Researcher: The binder covers a patch of strands and flanking loops on a cyclophilin-like fold protein from Streptococcus. It is a minibinder of 68 residues.

Target: MRIHQRLGPSDTRHTMVTSPIEIAIQLGEVVVTAYLTDTQVAKTLIANLPLTTMACTGINDACGQIMPLPYQASDVQGGWFNGDICYDPSGDWFSIYTGGENAKPHLREIFLGQLANANDIKLVNSQLNGDEIPLTLSLKKGEREGNKASGIKI

Starting design: MDFPFDLYPDFDRLLENRDDFDIDLSPEDFDRIDDDFYDRYDHLGGIEFRRYRDGGRLRYILRFRRRR

Predicted complex (target, then binder):
């Protein structure tokens, strides 16, 4: 029978798109850079930046609730790899993962991107204190200047 | 905290008594769930996780629904 009721896990780490959009993630006292992928879900997030929320922290993750992001069933996967940034539609969670990779095939995730530098996993992890901490997402400085084209809103 | 859910014996006990149930997991218990857990239980039903906020601490609910 089916060995796992998994949501189509990624058996390998995502390969980032060429020239990804960069965002700044301020989590508590640290600021790190992430690369966002080019899916419609990620583009919808980008269109709603900047945003501020409060993150809950666990052992391997910081998760803040955001606005609903429309998605297709084909966007959903099970679990994460360390350094991934995902959207969980069950509670509109924006999640940053630092550990426990590929061990939760039954947790619905929509891949958004990754930390730009794997060494920043320890910086994010340093903020995971079991308490609520501020989470701010913004386009990195210069992104709008480097990405100006006809039809860009705002 | 004082009476932690003992993952395997307590899950087996729930399976003996119920077809469908939800378990509230601490972050530590969630972190302990791995392939050994799935090898034991995935064939019996559907397992899903849902997050929720407990103050500033992240917690999970494991939802089990027995295969019909």
């Amino acid at each position: 029978m089916r060995i796992h009721q998994r949501l189509g896990p990624s058996d390998t780490r995502h390969t980032m798109v060429t020239s990804p959009i960069e965002i700044a993630i301020q989590l508590g006292e640290v600021v790190v850079t992430a690369y966002l992928t080019d899916t419609q879900v990620a583009k919808t997030l980008i269109a709603n930046l900047p945003l501020t929320t409060m993150a809950c922290t666990g052992i391997n993750d910081a998760c803040g609730q955001i606005m609903p992001l429309p998605y297709q069933a084909s966007d959903v996967q099970g679990g994460w790899f360390n350094g991934d940034i995902c959207y969980d539609p069950s509670g509109d969670w924006f999640s940053i993962y630092t550990g426990g990779e590929n061990a939760k095939p039954h947790l619905r995730e929509i891949f958004l991107g990754q930390l730009a530098n794997a060494n920043d996993i320890k910086l994010v992890n340093s903020q995971l204190n079991g308490d609520e901490i501020p989470l701010t997402l913004s386009l990195k400085k210069g992104e709008r200047e480097g990405n100006k084209a006809s039809g860009i809103k705002i | 905290m004082d009476f932690p859910f003992d993952l395997y014996p307590d899950f087996d006990r729930l399976l003996e008594n119920r077809d469908d149930f939800d378990i509230d997991l601490s972050p530590e218990d969630f972190d302990r769930i791995d392939d050994d857990f799935y090898d034991r239980y995935d064939h019996l039903g559907g397992i899903e996780f849902r997050r929720y906020r407990d103050g500033g601490r992240l917690r999970y609910i494991l939802r089990f629904r027995r295969r019909r």

How does it sit?

Modeller: Its second and third helices meet the target's loops around Ile59 and His106, while its second and third strands reach the target's Cys56, Cys63 and Trp93. All structures and binding outcomes here are computed predictions, not laboratory measurements.

Researcher: The first round gives the binder asparagine in place of Glu28, aspartate in place of Tyr38 and tyrosine in place of Arg53. What happens?

Modeller: Predicted binding is far weaker, with no reliable pose. Originally, Glu28 rests on the target's Ile59, Tyr38 on its Pro105 and His106, and Arg53 pairs with its Glu132. Losing ring packing or that charge pair could matter, but the replacements cannot be separated.

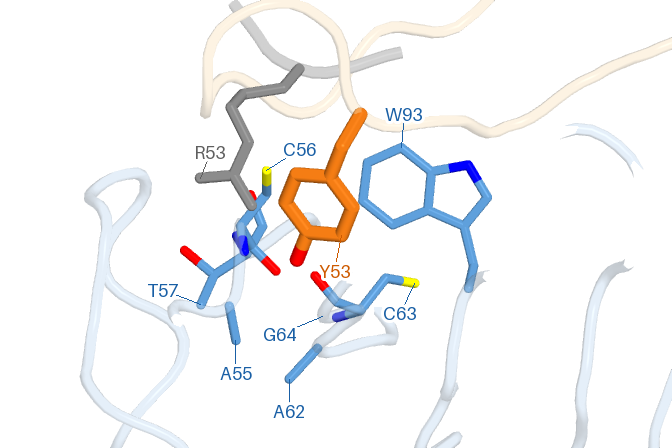
Tyrosine in place of Arg53, overlaid on the earlier pose near the target's Cys56 and Trp93, with the old side chain gray, the new orange and target residues blue. Only one of the repeated predictions is pictured each time, with dashes for its possible hydrogen bonds; the text counts only contacts that most of the models share.

Researcher: What about leucine in place of both Asp10 and Tyr38?

Modeller: That is predicted to bind worse. Position 10 makes no lasting target contact either way. Leu38 still touches the target's Pro105 and His106 and adds its Arg6, but lacks tyrosine's hydrogen bond to the target's Ala103 backbone. Either replacement could be responsible.

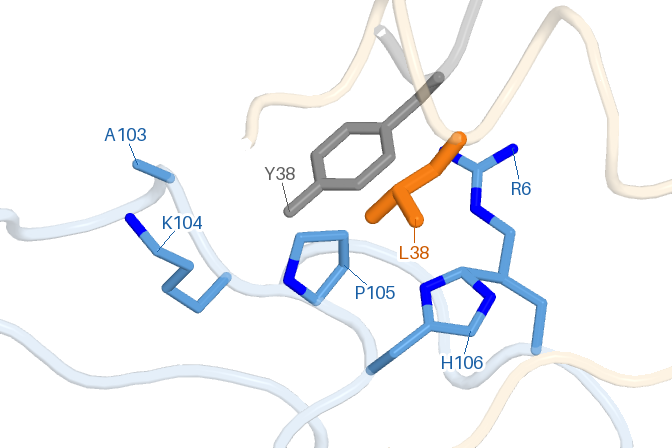
Leucine in place of Tyr38, beside the target's Arg6, Ala103, Pro105 and His106.

Researcher: And methionine in place of Ile33, aspartate in place of Glu48 and glutamate in place of Arg51?

Modeller: A large predicted loss, leaving the pose uncertain. Ile33 binds through its backbone and Glu48 hardly reaches the target, but Arg51 forms salt bridges with the target's Asp88 and Glu109. Reversing its charge beside those acids is the likeliest cause.

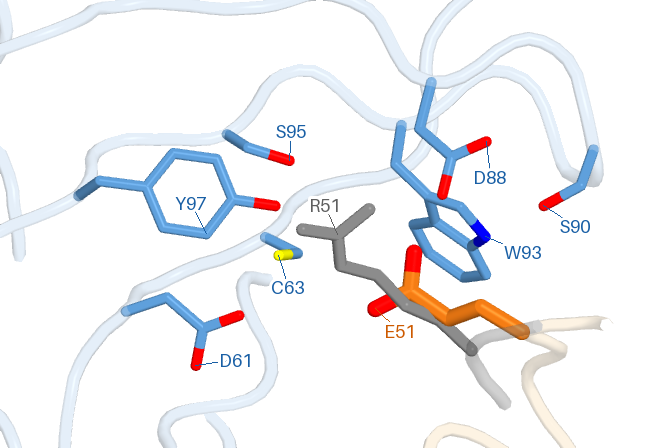
Glutamate in place of Arg51, among the target's Asp61, Asp88, Trp93 and Tyr97.

Researcher: Take asparagine in place of Asp31, tyrosine in place of Gly56 and arginine in place of Leu58.

Modeller: This is computed to be strongly unfavorable, and no dependable pose emerges. Asp31 normally hydrogen-bonds to the target's Asn60, and Gly56 and Leu58 pair with its Thr57 backbone. Leu58 also nestles against the target's Cys56, Cys63 and Trp93, a nonpolar patch that probably suits arginine poorly.

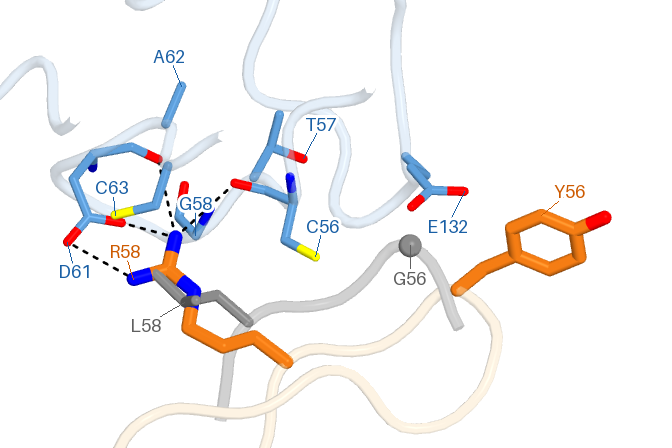
Arginine in place of Leu58 and tyrosine in place of Gly56, near the target's Cys56, Thr57 and Cys63.

Researcher: How about glutamine in place of Asp6, with leucine in place of Tyr38?

Modeller: Predicted binding is essentially unchanged. The binder's position 6 stays off the interface, and Leu38 keeps only the target's His106. Elsewhere some packing disappears, while the binder's Arg57 gains a salt bridge to the target's Asp131. Tyrosine at 38 therefore seems dispensable. The starting design remains the current lead.

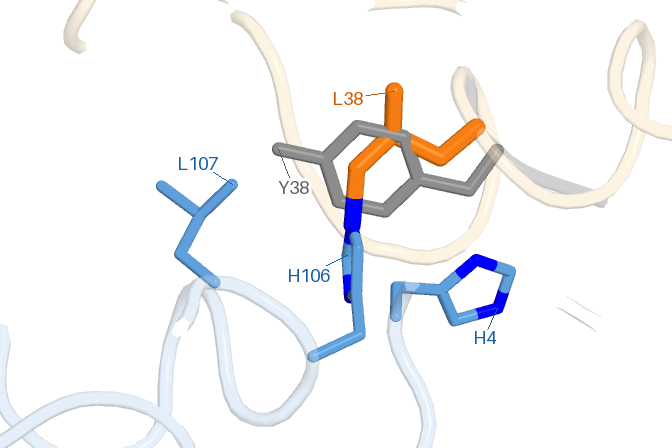
Leucine in place of Tyr38 near the target's His106, with the old binder overlaid on the new pose.

Researcher: What follows from glutamine in place of Asp34, phenylalanine in place of Tyr52 and phenylalanine in place of Leu58?

Modeller: The variant is predicted to bind much worse, without a trustworthy pose. Asp34 and Tyr52 only graze the target, so suspicion falls on position 58. Phenylalanine is nonpolar too, but its ring may not fit where leucine does.

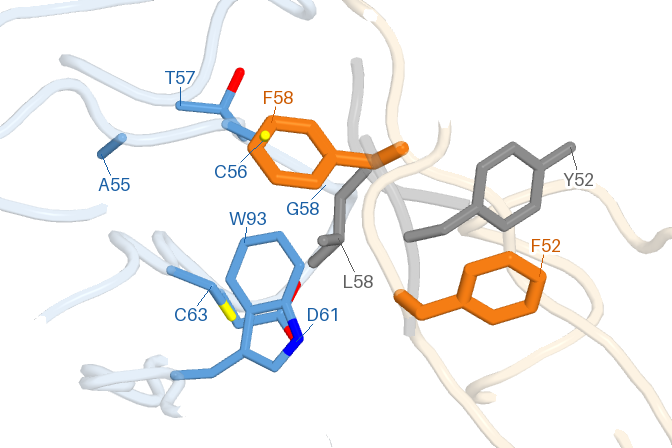
Phenylalanine in place of Leu58 and Tyr52, overlaid on the earlier pose near the target's Cys56, Cys63 and Trp93.

Researcher: Consider tryptophan in place of Asp34 and tyrosine in place of Phe49.

Modeller: These are expected to reduce affinity sharply. Phe49 lies against the target's Lys104, His106 and Leu107. Tyr49 retains only Leu107 and bonds to the target's Arg108 backbone, while Trp34 also reaches Leu107. The binder shifts, and its Phe30 and Ile33 lose their backbone bonds to Lys104, which plausibly outweighs the new contacts.

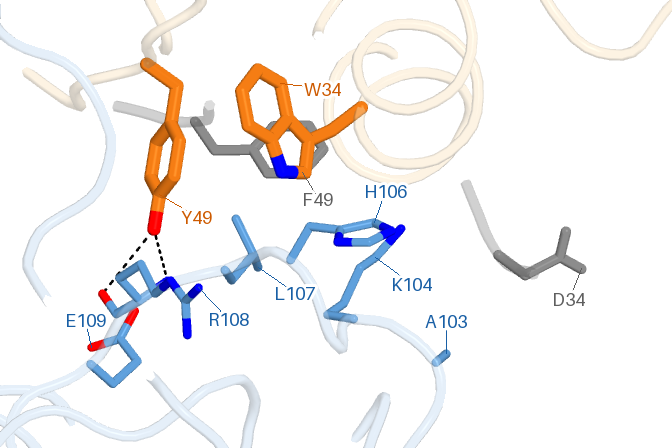
Tyrosine in place of Phe49 and tryptophan in place of Asp34, by the target's Lys104, His106, Leu107 and Arg108.

Researcher: And tyrosine in place of Phe30, with threonine in place of Leu58?

Modeller: Predicted binding is much weaker. Tyr30 still leans on the target's Lys104 but loses the backbone hydrogen bond to it. Thr58 keeps its backbone pairing with the target's Thr57 yet gives up leucine's packing, probably being too short and polar. Both losses may contribute.

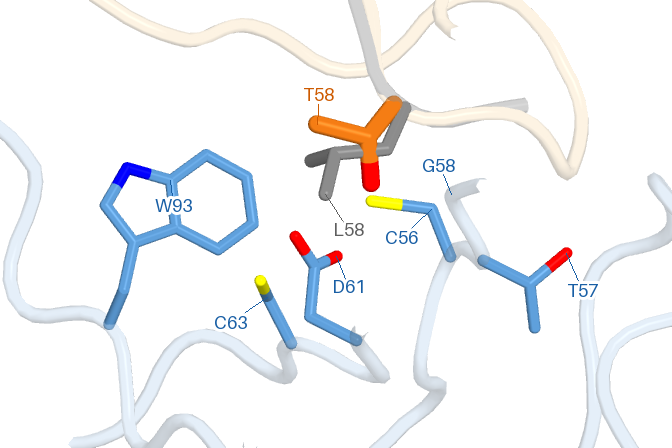
Threonine in place of Leu58, facing the target's Cys56, Thr57, Cys63 and Trp93.

Researcher: What of aspartate in place of Phe30, asparagine in place of Leu58 and serine in place of Arg67?

Modeller: The predicted loss is large, and the pose is unresolved. Serine removes a positive charge near the target's Arg2, but the other replacements turn two nonpolar packing residues polar, which likely costs more.

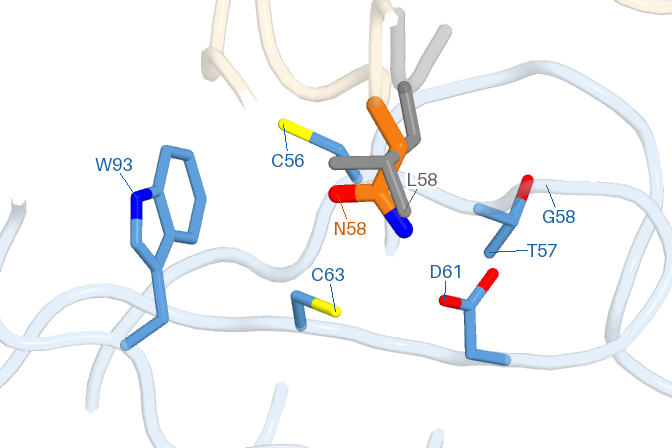
Asparagine in place of Leu58, overlaid on the earlier pose near the target's Cys56, Cys63 and Trp93.

Researcher: Suppose we have leucine in place of Tyr38, alanine in place of Gly46 and glutamate in place of Ile47.

Modeller: That is computed to be highly unfavorable, with no convincing pose. Leu38 is tolerated in an earlier round, which points to the others. Glutamate puts a charge where Ile47 touches the target's His106. Gly46 has no regular target contact, though alanine might strain the binder's backbone.

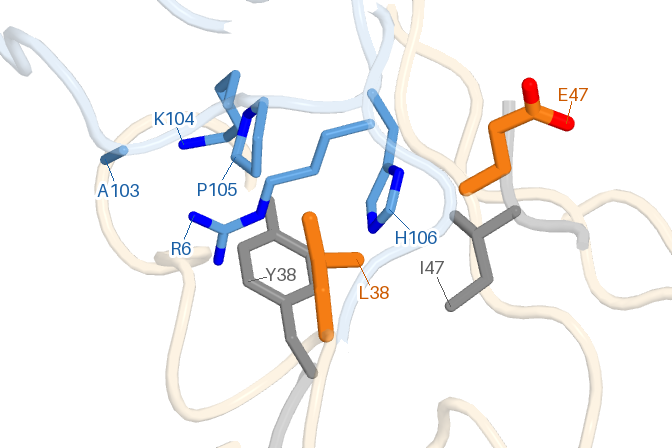
Leucine in place of Tyr38 and glutamate in place of Ile47, overlaid on the earlier pose near the target's Pro105 and His106.

Researcher: How do valine in place of Ile33, isoleucine in place of His43 and lysine in place of Arg57 fare?

Modeller: They give a predicted gain, and this becomes the current lead. Val33 preserves the backbone bond to the target's Lys104, and position 43 stays clear of the target. Where Arg57 only brushes the surface, Lys57 bonds to the target's Gly130 backbone and pairs with its Asp131. That may explain the gain, though arginine makes the same contacts in an earlier, neutral round, and lysine is not tested alone.

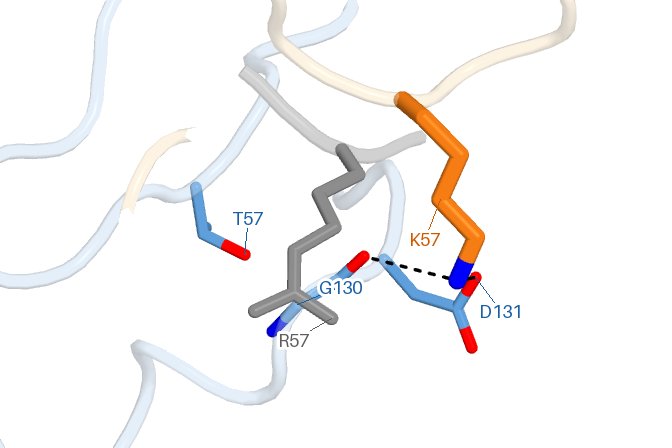
Lysine in place of Arg57, beside the target's Thr57, Gly130 and Asp131.

Researcher: On that lead, what about leucine in place of Ile47 and isoleucine in place of Arg53?

Modeller: Predicted binding is weaker. Leu47 no longer holds the target's His106. Ile53 lies against the target's Cys56 and Trp93, but cannot reproduce arginine's hydrogen bonds to its Met54 backbone and Gln65, or the salt bridge to its Glu132. The added packing apparently does not compensate.

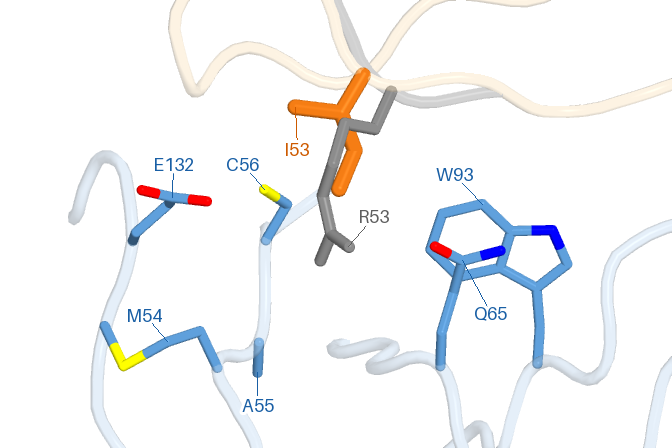
Isoleucine in place of Arg53, among the target's Met54, Cys56, Gln65, Trp93 and Glu132.

Researcher: And leucine in place of Phe49, with valine in place of Gly56?

Modeller: A steep predicted loss, with no credible pose. In the current lead, Phe49 covers the target's His106 and Leu107 and pairs with the His106 backbone. Leucine may cover that loop less well. Gly56 makes little contact, but branched valine could distort the loop between the binder's strands.

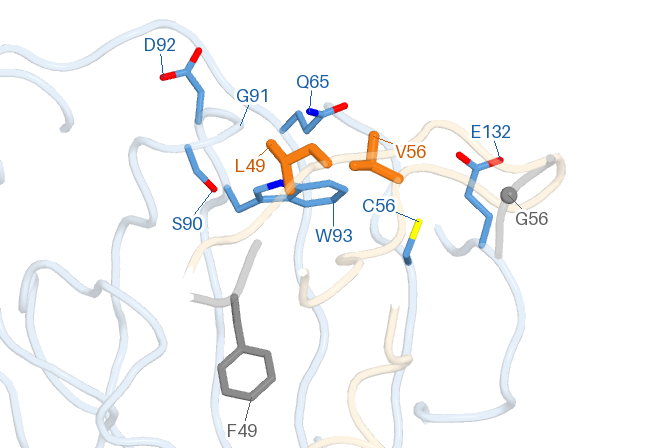
Leucine in place of Phe49 and valine in place of Gly56, overlaid on the earlier pose with the target's Cys56, Trp93 and Glu132.

Researcher: Take aspartate in place of both Glu28 and Glu48, and methionine in place of Tyr52.

Modeller: This is expected to reduce affinity greatly, and the placement is uncertain. Glu28 rests on the target's Ile59, while the other two scarcely meet the target. Those contacts do not explain so large a drop.

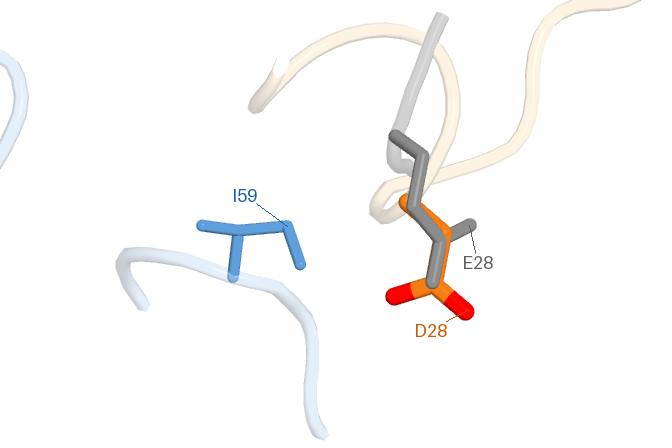
Aspartate in place of Glu28, overlaid on the earlier pose beside the target's Ile59.

Researcher: What happens with tyrosine in place of Phe30, leucine in place of Asp42 and aspartate in place of Glu48?

Modeller: It is predicted to bind far worse, again without a reliable pose. Leucine cannot make Asp42's hydrogen bond to the target's His106, and Tyr30 may disturb the hold on its Lys104. Asp48 also recurs in large predicted losses, perhaps because aspartate suits strands poorly.

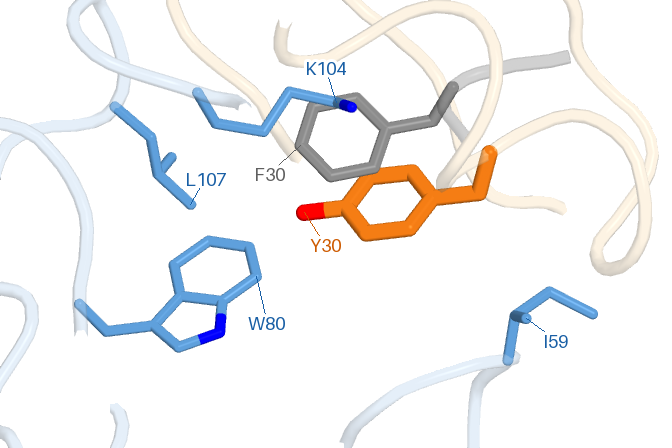
Tyrosine in place of Phe30, overlaid on the earlier pose near the target's Ile59, Trp80, Lys104 and Leu107.

Researcher: How about serine in place of Asp31 and tyrosine in place of Phe49?

Modeller: The pair is computed to be unfavorable. Ser31 stays on the target's Ile59 but loses the hydrogen bond to its Asn60. Tyr49 keeps the target's Leu107 while losing both packing and backbone pairing with its His106. Both Tyr49 variants lose that histidine contact, suggesting the hydroxyl displaces the ring.

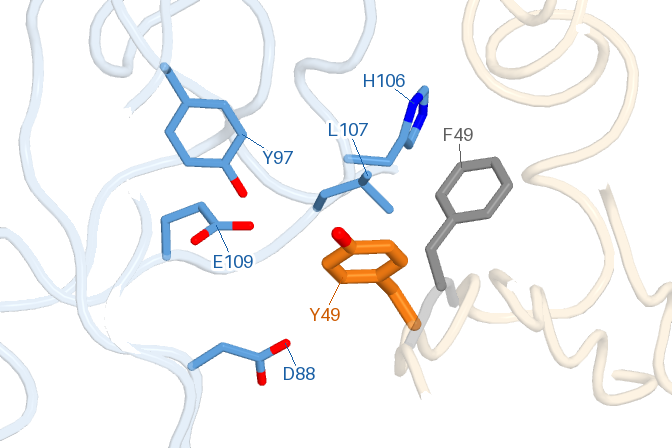
Tyrosine in place of Phe49, near the target's Asp88, Tyr97, His106 and Leu107.

Researcher: And leucine in place of both Tyr38 and Asp39?

Modeller: That is expected to enhance affinity, and it becomes the current lead. Leu38 now only skims the target's His106, but Leu39 settles on its Pro105 and His106, where Asp39 has no lasting contact. The binder's Asp31 and Asp35 also gain hydrogen bonds to that loop. Since Leu38 brings no predicted gain in earlier rounds, nonpolar packing from position 39 is the likelier source.

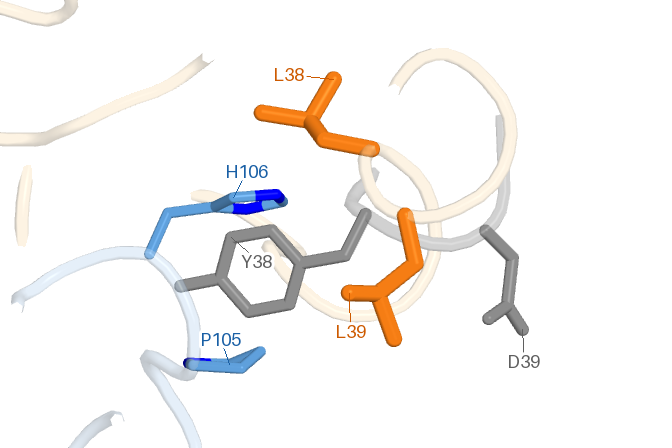
Leucine in place of Asp39 and Tyr38 by the target's Pro105 and His106, with the old binder overlaid on the new pose.

Researcher: From there, what about lysine in place of Arg51 and serine in place of Lys57?

Modeller: Predicted binding is far weaker. Lys51 keeps most of arginine's partners, but trades a salt bridge with the target's Asp61 for one with its Glu109. Ser57 retains the bond to the target's Gly130 backbone and loses the charge pair with its Asp131. The binder's Asp31 and Asp35 also lose some contacts with the target's Lys104. Neither replacement can be blamed alone.

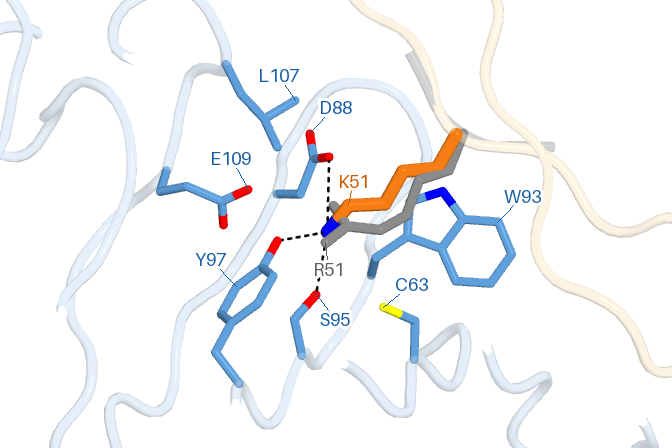
Lysine in place of Arg51, among the target's Cys63, Asp88, Trp93, Tyr97 and Glu109.

Researcher: Which design is best overall?

Modeller: The one carrying Val33, Leu38, Leu39, Ile43 and Lys57. It is predicted to bind far better than the start, with a confidently modelled interface.

Final design: MDFPFDLYPDFDRLLENRDDFDIDLSPEDFDRVDDDFLLRYDILGGIEFRRYRDGGKLRYILRFRRRR

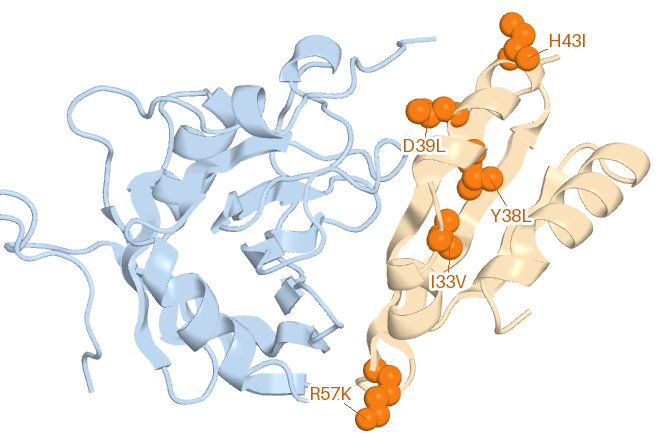
The final complex, with the target pale blue, the binder pale orange and side chains that differ from the start as orange spheres.

Researcher: So what does this target want from a binder?

Modeller: The predictions favor positive side chains facing its acids: the binder's Arg51 by the target's Asp61 and Asp88, Arg53 by its Glu132, and Lys57 by its Asp131. They favor leucine at binder position 58 against the target's Cys56 and Cys63. Along the target's loop from Lys104 to Leu107, they favor nonpolar packing from the binder's Phe30, Leu39, Ile47 and Phe49, with hydrogen bonds from its Asp31, Asp35, Asp42 and the Val33 backbone.

They disfavor removing those positive charges, polar or bulkier residues at binder position 58, tyrosine at 30 or 49, and replacing Gly56. Since every replacement comes with others, these preferences remain inferences.